Sequence variants of a minibinder against a ThuA-like protein

The target is a ThuA-like domain-containing protein from Actinomycetes.

Target sequence: MTTHDPESTGVRIIALVSSPNRPAQMGATPVVAHDPIERVDIYDFAHLNLDGVTGILITGMCDQEFLSRQQPKLEAFVRAGGRVLINGHVTKPFLPGLPKWRKLMFSRPEDLVIEPANPHPIWQGIDLADVLYRTGVPGAHTRAELEQIGVAGFYGRGYAVRLPADATVINTIGPLRAPIDYAFPLGDGEVAVHQGLDLEAFPDAPGTTLGSFAPNVRAWLGSTR

Starting minibinder sequence: MLSQEELYRRLRAAYDEAAREKGMTHAELLDELTDLLENLDAFRDWLRDFTDDNFPDPEDKARVAWFISMLFGVDEDDIWDIVDSL

Structure prediction before any mutation:
């Protein structure tokens, strides 16, 4: 088997990040391993050459006011067939059709029940029981633990309204099935939104399916096929 | 008074029926309700009609009205005013 480099076949994925110099995430694996996704300081985006880029990942803490000023470049990328994954809350919309988040208020663990609505490749092979466990839904944690783990565990405390008419709702929260993951076409490309922690950062670990996010995200962002 | 599980099960069913009767998905109805928040009187009127139609127990009406208002981020003082008016 060759190296993890995919033969340089024109697959290039970038991640727009707010802190490119931040140390690699500490975990069960060595933090010095190379990240196959090219991390780029968000403020360098205006001058970034997008030749060969098939997908852009936007991490959850990026400056969205700045991104809104970069909308023409990002929009052109997506309309030409590019794929964009947005992690975190959309506090300042920066692409056509992208809704602003709404704060999710809750008073009971039952308000936080997550249910699937429609499939999406990023979610392939993910057992939502693993997600529910990390959101502090009852059955896995006490109420006190929920306040420590709860909304900050996997999803932020938000949901979306005013999705584009051709959007696909992927996952929902609560009894009114408020959208918390969704995707929509834009030109020849696609935008996916995950209102929570950076999906690509979940490690592969025994006893959980969440490690499948990293290869799923890379496959989705790397594919025009 | 319904148990919490029964209350949410009925709420989900009633909400889905309300959307279906308008020819909407549940997400489209969320959009409509979000628009009503620009006029709390309109939001309260919708909520009164919805809860009157689906929750005959006054205590259950108040619980549902509280939950929906909270979900949409209505300020707590206004929630109390809405619930008291139903």
């Amino acid at each position: 088997m060759t190296t993890h480099d995919p033969e340089s076949t024109g697959v290039r994925i970038i991640a727009l990040v707010s802190s490119p110099n931040r140390p690699a995430q500490m975990g069960a694996t060595p933090v010095v391993a190379h990240d196959p996704i090219e991390r780029v300081d968000i403020y360098d985006f205006a001058h970034l050459n997008l030749d060969g880029v098939t997908g852009i990942l936007i991490t959850g803490m990026c400056d969205q006011e700045f991104l809104s000023r970069q909308q023409p470049k990002l929009e052109a990328f997506v309309r030409a067939g590019g794929r964009v994954l947005i992690n975190g809350h959309v506090t300042k919309p920066f692409l056509p059709g992208l809704p602003k988040w709404r704060k999710l208020m809750f008073s009971r663990p039952e308000d936080l029940v997550i249910e699937p609505a429609n499939p999406h490749p990023i979610w392939q092979g993910i057992d939502l029981a693993d997600v529910l466990y990390r959101t502090g839904v009852p059955g896995a944690h006490t109420r006190a633990e929920l306040e420590q783990i709860g909304v900050a565990g996997f999803y932020g405390r938000g949901y979306a309204v005013r999705l584009p008419a051709d959007a696909t709702v992927i996952n929902t929260i609560g009894p009114l099935r408020a959208p918390i993951d969704y995707a929509f076409p834009l030109g020849d490309g696609e935008v996916a939104v995950h209102q929570g922690l950076d999906l690509e950062a979940f490690p592969d670990a025994p006893g959980t399916t969440l490690g499948s996010f990293a290869p799923n995200v890379r496959a989705w962002l790397g594919s025009t096929r | 008074m319904l148990s919490q599980e029964e209350l949410y099960r009925r709420l989900r069913a009633a909400y889905d029926e309300a959307a279906r009767e308008k020819g909407m998905t549940h997400a489209e109805l969320l959009d409509e309700l979000t628009d009503l928040l620009e006029n709390l009187d309109a939001f309260r009127d919708w909520l009164r009609d919805f809860t009157d139609d689906n929750f005959p127990d006054p205590e259950d009406k108040a619980r549902v009205a509280w939950f929906i208002s909270m979900l949409f981020g209505v300020d707590e003082d206004d929630i109390w005013d809405i619930v008291d008016s139903l």

All the structures and binding effects that follow are computed predictions, and none has been measured.

Q: How would you characterise the effect of mutating the binder's Asp16 to Asn?

A: Unfavourable: predicted binding suffers. Asp16, in helix 1, forms a salt bridge with the target's Arg177. Asn has nearly the same shape but no charge, and with it the binder cannot be placed reliably on the target. The negative charge is probably what matters. The starting design remains the parent sequence.

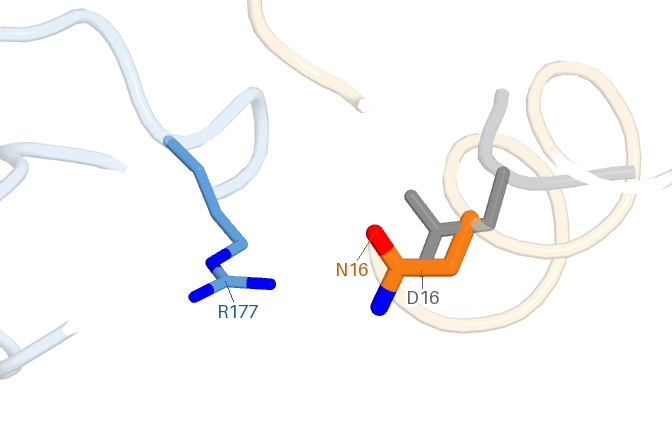
Asp16 to Asn beside target Arg177, with the old side chain in gray, the new one in orange and the target in blue. Dashes in these pictures mark polar contacts in a single prediction; only those that persist from model to model count as bonds in the text.

Q: Consider Tyr8 to Lys together with His26 to Glu. Do they raise, lower or preserve binding?

A: They are predicted to lower it. Tyr8, in helix 1, rests against target Glu110, Asp111 and Pro175 and hydrogen bonds to Asp111. His26, in helix 2, lies against target Arg177 and bonds to its backbone. The double mutant has no dependable bound arrangement, and we cannot divide the blame between the mutations.

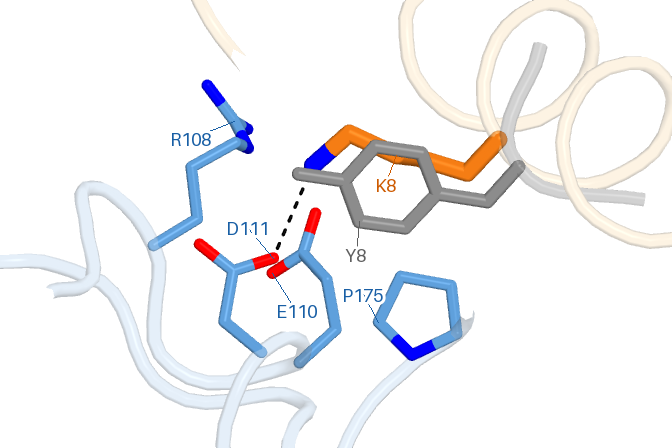
Tyr8 to Lys, with target Arg108, Glu110, Asp111 and Pro175.

Q: Which label fits Leu71 to Tyr: beneficial, detrimental or neutral?

A: Neutral, in the prediction. Leu71, in helix 4, touches target Tyr159 and Leu176, and its backbone hydrogen bonds to Tyr159. Tyr keeps the Leu176 contact, reaches target Leu104 and Ala178, and bonds to the backbone of Ile173. One set of contacts seems to compensate for the other, and the parent sequence keeps Leu.

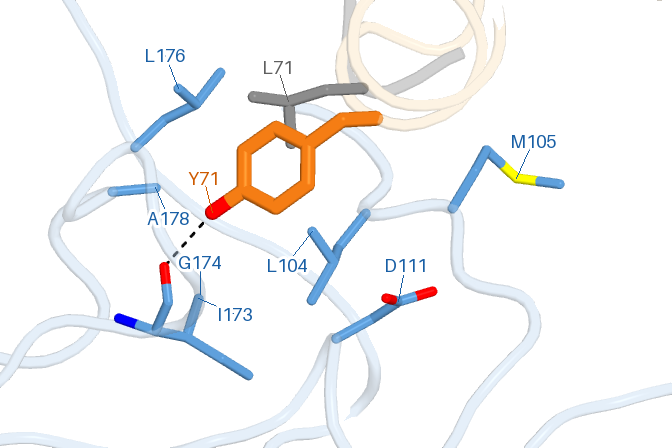
Leu71 to Tyr among target residues including Leu104, Ile173, Leu176 and Ala178.

Q: What is the effect of Asp35 to Asn combined with Leu37 to Asn?

A: Unfavourable: modelled binding weakens, and no convincing complex emerges. In helix 2 of the parent sequence, Asp35 makes a salt bridge with target Arg162, while Leu37 only grazes target Arg102. The lost charge could be responsible, as could a polar residue in place of a leucine that may support the binder's fold.

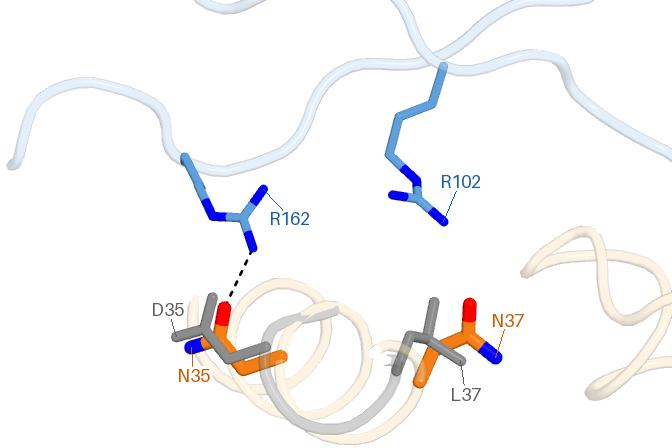
Asp35 to Asn and Leu37 to Asn, with target Arg102 and Arg162.

Q: Take Phe67 to Ser with Met70 to Tyr. Does binding rise, fall or hold?

A: Predicted binding rises by a large margin. Both sit in helix 4. Tyr70 keeps the methionine's contacts with target Met105 and Phe106 and adds Ser107. Phe67 covers target Asp111 and Pro175, whereas Ser only brushes Asp111. The binder's Leu71 now settles against both, giving up its backbone bond to target Tyr159, and binder Phe72 reaches target Leu176. The helix may seat better, though neither mutation can be credited alone. This design becomes the parent sequence.

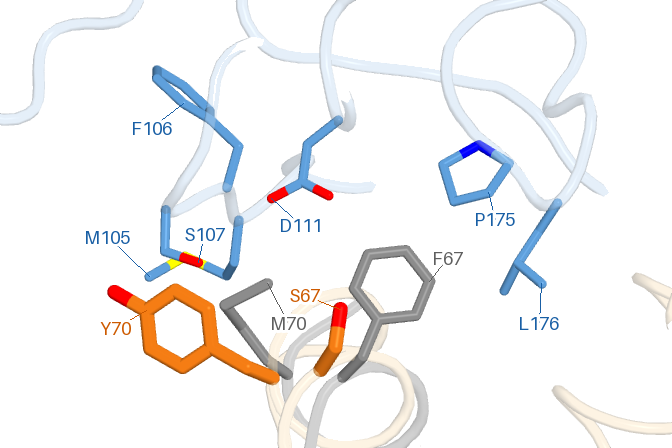
Phe67 to Ser and Met70 to Tyr, with target Met105, Phe106, Ser107, Asp111, Pro175 and Leu176.

Q: Is Tyr8 to Phe with Leu71 to Glu beneficial, detrimental or neutral?

A: Strongly detrimental in the prediction, with no trustworthy placement of the binder. Phe lacks the hydroxyl that Tyr8 can offer target Asp111. Glu puts a negative charge where Leu71 meets that same aspartate and the target's nonpolar Pro175. Repulsion is a plausible cause, but either mutation may contribute.

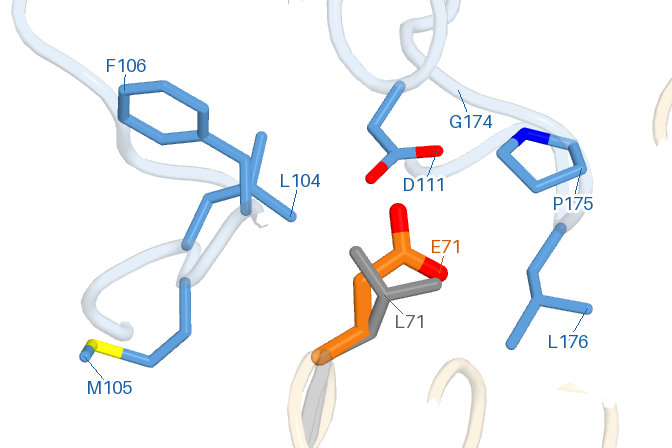
Leu71 to Glu among target residues including Asp111, Pro175 and Leu176.

Q: How does His26 to Pro affect binding?

A: It is neutral: computed binding is about the same. Both side chains lean on target Arg177, although the mutant loses the backbone hydrogen bond between binder Phe72 and target Arg102. Proline often disrupts helices, but may be tolerated this early in helix 2. His26 stays.

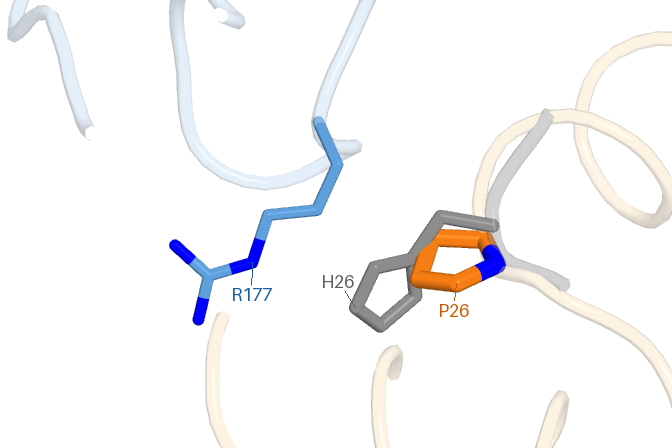
His26 to Pro beside target Arg177.

Q: Consider Leu11 to Tyr with Ala27 to Arg. Do they raise, lower or preserve binding?

A: They lower predicted binding. In helix 1, Tyr11 touches target Pro175 just as Leu does. In helix 2, Ala27 scarcely reaches target Val169 and Pro179, whereas Arg extends to target Leu163 and hydrogen bonds to the backbones of Pro164, Ala165 and Ala167. Binder Tyr8 and His26 gain hydrogen bonds too. These contacts do not explain the decline, so a richer-looking interface is no guarantee.

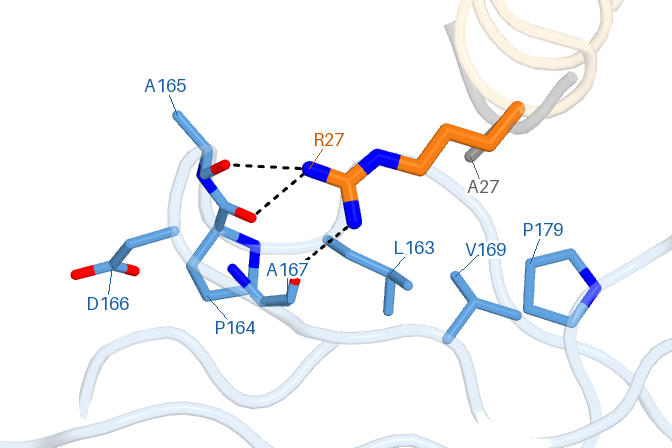
Ala27 to Arg near target residues including Leu163, Pro164, Ala165 and Ala167.

Q: Which label would you give Arg12 to Lys with Asp35 to Trp: beneficial, detrimental or neutral?

A: Detrimental, as modelled. Lys12, in helix 1, preserves the salt bridge to target Glu115 and, like Arg, sits near the positive charge of target Arg177. Trp35 lies against target Arg162 but cannot pair with its charge. That lost salt bridge is the likelier cause, despite new contacts elsewhere, though this design does not isolate it.

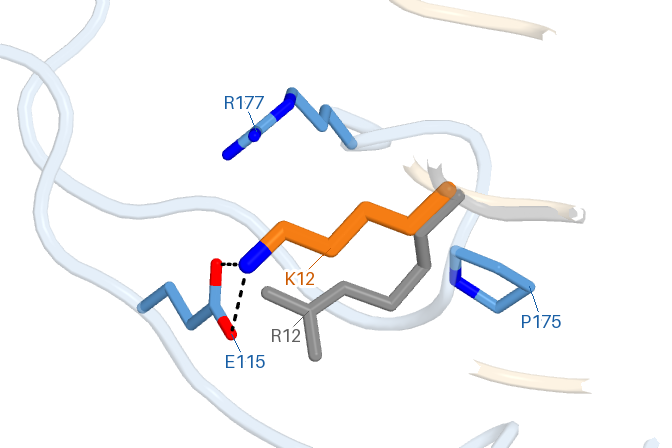
Arg12 to Lys, with target Glu115, Pro175 and Arg177.

Q: How would you characterise Asp35 to Tyr on its own?

A: Unfavourable: binding is expected to suffer. The salt bridge to target Arg162 gives way to a glancing contact. With no other mutation present, the cost belongs to position 35, where an aromatic ring appears a poor substitute for a carboxylate.

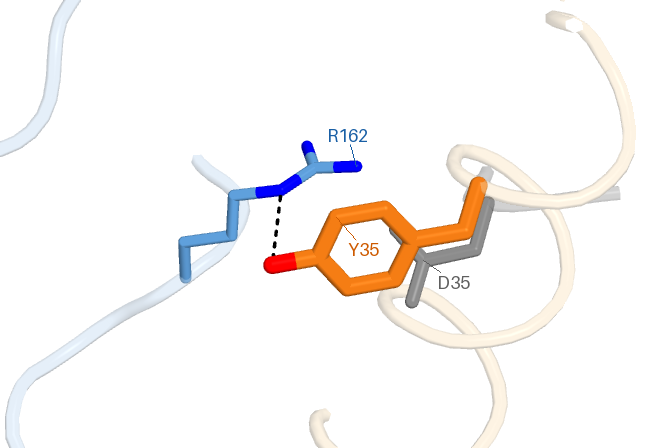
Asp35 to Tyr beside target Arg162.

Q: Does Asp35 to Gln raise, lower or preserve binding?

A: It lowers it in the prediction. Gln is polar and can hydrogen bond, yet it hardly meets target Arg162. Since an amide and a ring both fall short, the simplest inference is that this position needs its negative charge.

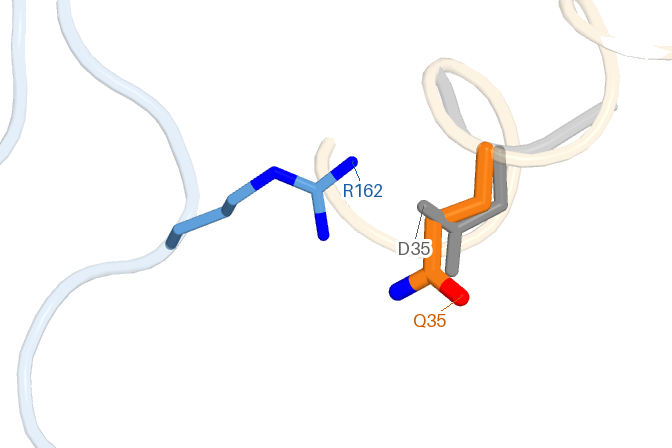
Asp35 to Gln beside target Arg162.

Q: Would you call Gln4 to His beneficial, detrimental or neutral?

A: Neutral, by computation. Either side chain, early in helix 1, rests against target Arg108. Exchanging one polar, largely uncharged group for another seems to matter little here, and the parent sequence is unchanged.

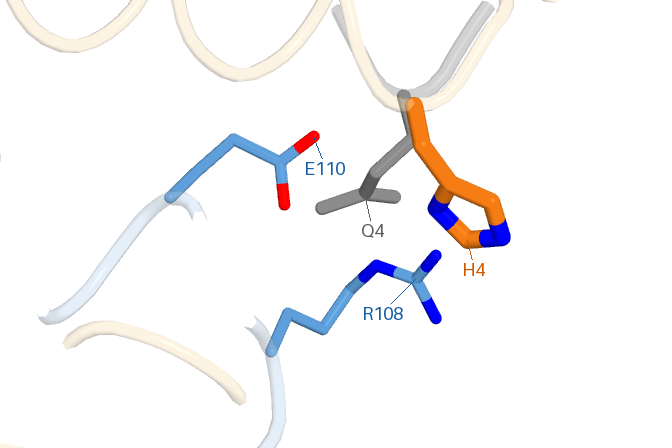
Gln4 to His, with target Arg108 and Glu110.

Q: What is the effect of pairing Asp35 to Gln with Leu37 to Val?

A: Very unfavourable: predicted binding drops sharply. The salt bridge to target Arg162 goes again, and Val37 has no consistent contact with the target. Binder Leu71 also loses target Asp111 and Pro175, while other residues gain contacts with target Leu176 and Arg177. Gln35 alone costs less, so Val37 appears to add harm, perhaps because its branched side chain suits helix 2 poorly and shifts the binder's packing.

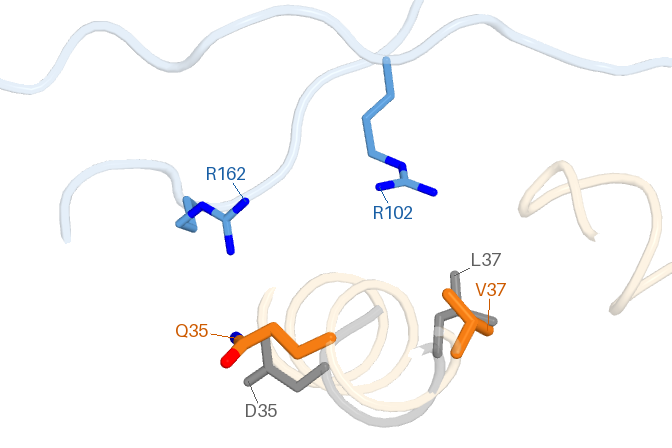
Asp35 to Gln and Leu37 to Val, with target Arg102 and Arg162.

Q: Consider Phe72 to Gly. Does binding rise, fall or hold?

A: It is predicted to fall. Phe72, in helix 4, presses on target Leu176 and hydrogen bonds through its backbone to target Arg102. Gly loses both interactions and merely skims Arg102, although binder Tyr15 gains a bond to the Leu176 backbone. A side chain here probably supplies nonpolar contact and also steadies the backbone.

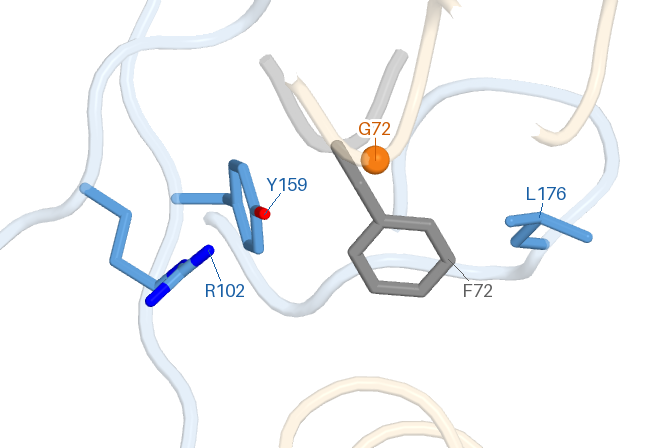
Phe72 to Gly, with target Arg102, Tyr159 and Leu176.

Q: Which label suits Gln4 to Asp with Thr34 to Val: beneficial, detrimental or neutral?

A: Beneficial, in the prediction. Asp4 stays against target Arg108 and offers it an opposite charge, though it also comes near the negative target Glu110. Val34, in helix 2, touches target Arg102 and Val161 as Thr does, with a methyl replacing the hydroxyl. The gain could come from charge attraction, a better nonpolar match to Val161, or both. The two mutations pass into the parent sequence.

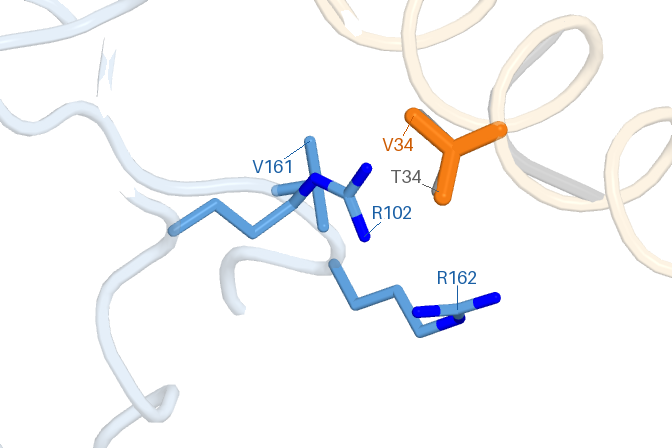
Thr34 to Val, with target Arg102, Val161 and Arg162.

Q: How would you characterise Phe72 to Leu?

A: Favourable: modelled binding improves. Leu retains the backbone bond to target Arg102 and the contact with target Leu176, both of which Gly loses. Binder Leu30 now reaches Leu176 as well, and binder Asp4 is no longer close to target Glu110. Leu may offer enough bulk to hold the site while fitting more easily than a ring. The mutation is kept.

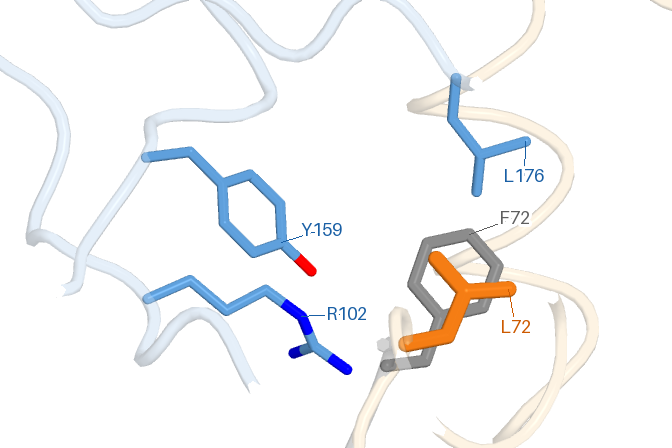
Phe72 to Leu, with target Arg102, Tyr159 and Leu176.

This design is the best overall, with a confidently modelled interface and far better predicted binding than the start. It carries Gln4 to Asp, Thr34 to Val, Phe67 to Ser, Met70 to Tyr and Phe72 to Leu.

Final sequence: MLSDEELYRRLRAAYDEAAREKGMTHAELLDELVDLLENLDAFRDWLRDFTDDNFPDPEDKARVAWSISYLLGVDEDDIWDIVDSL

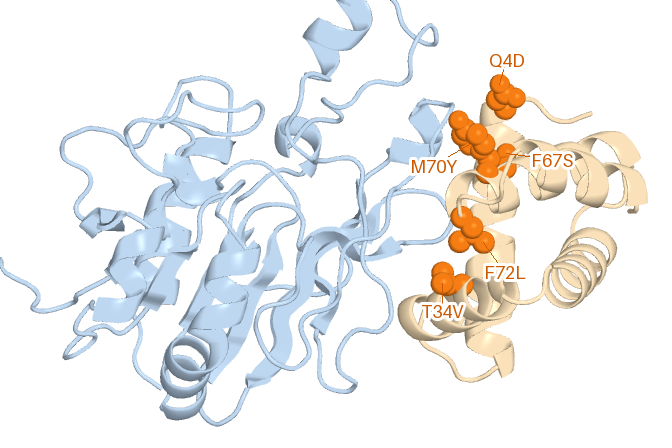
The whole final complex, with the target in pale blue, the binder in pale orange and the side chains that differ from the start as orange spheres.

So what does this target want from a binder? The predictions favour acidic side chains facing its arginines. In the final model, binder Asp35 pairs with target Arg162, Asp16 with Arg177 and Asp4 with Arg108, and single mutations support the first two pairings. Binder Arg12 supplies the opposite charge for target Glu115, while binder Tyr8 hydrogen bonds to target Asp111.

They also favour nonpolar side chains over the target's Val161, Pro175 and Leu176, supplied by binder Leu11, Tyr15, Leu30, Val34, Ile68, Leu71 and Leu72. Leu is preferred to Phe at 72, and a small Ser67 together with an aromatic Tyr70 suits helix 4.

The predictions argue against neutralising binder Asp16 or Asp35 and against removing the side chain at 72. With less certainty, because these mutations come in pairs, they also discourage a charge at 71 and the replacement of Tyr8 or Leu37, even though Leu37 makes almost no contact with the target.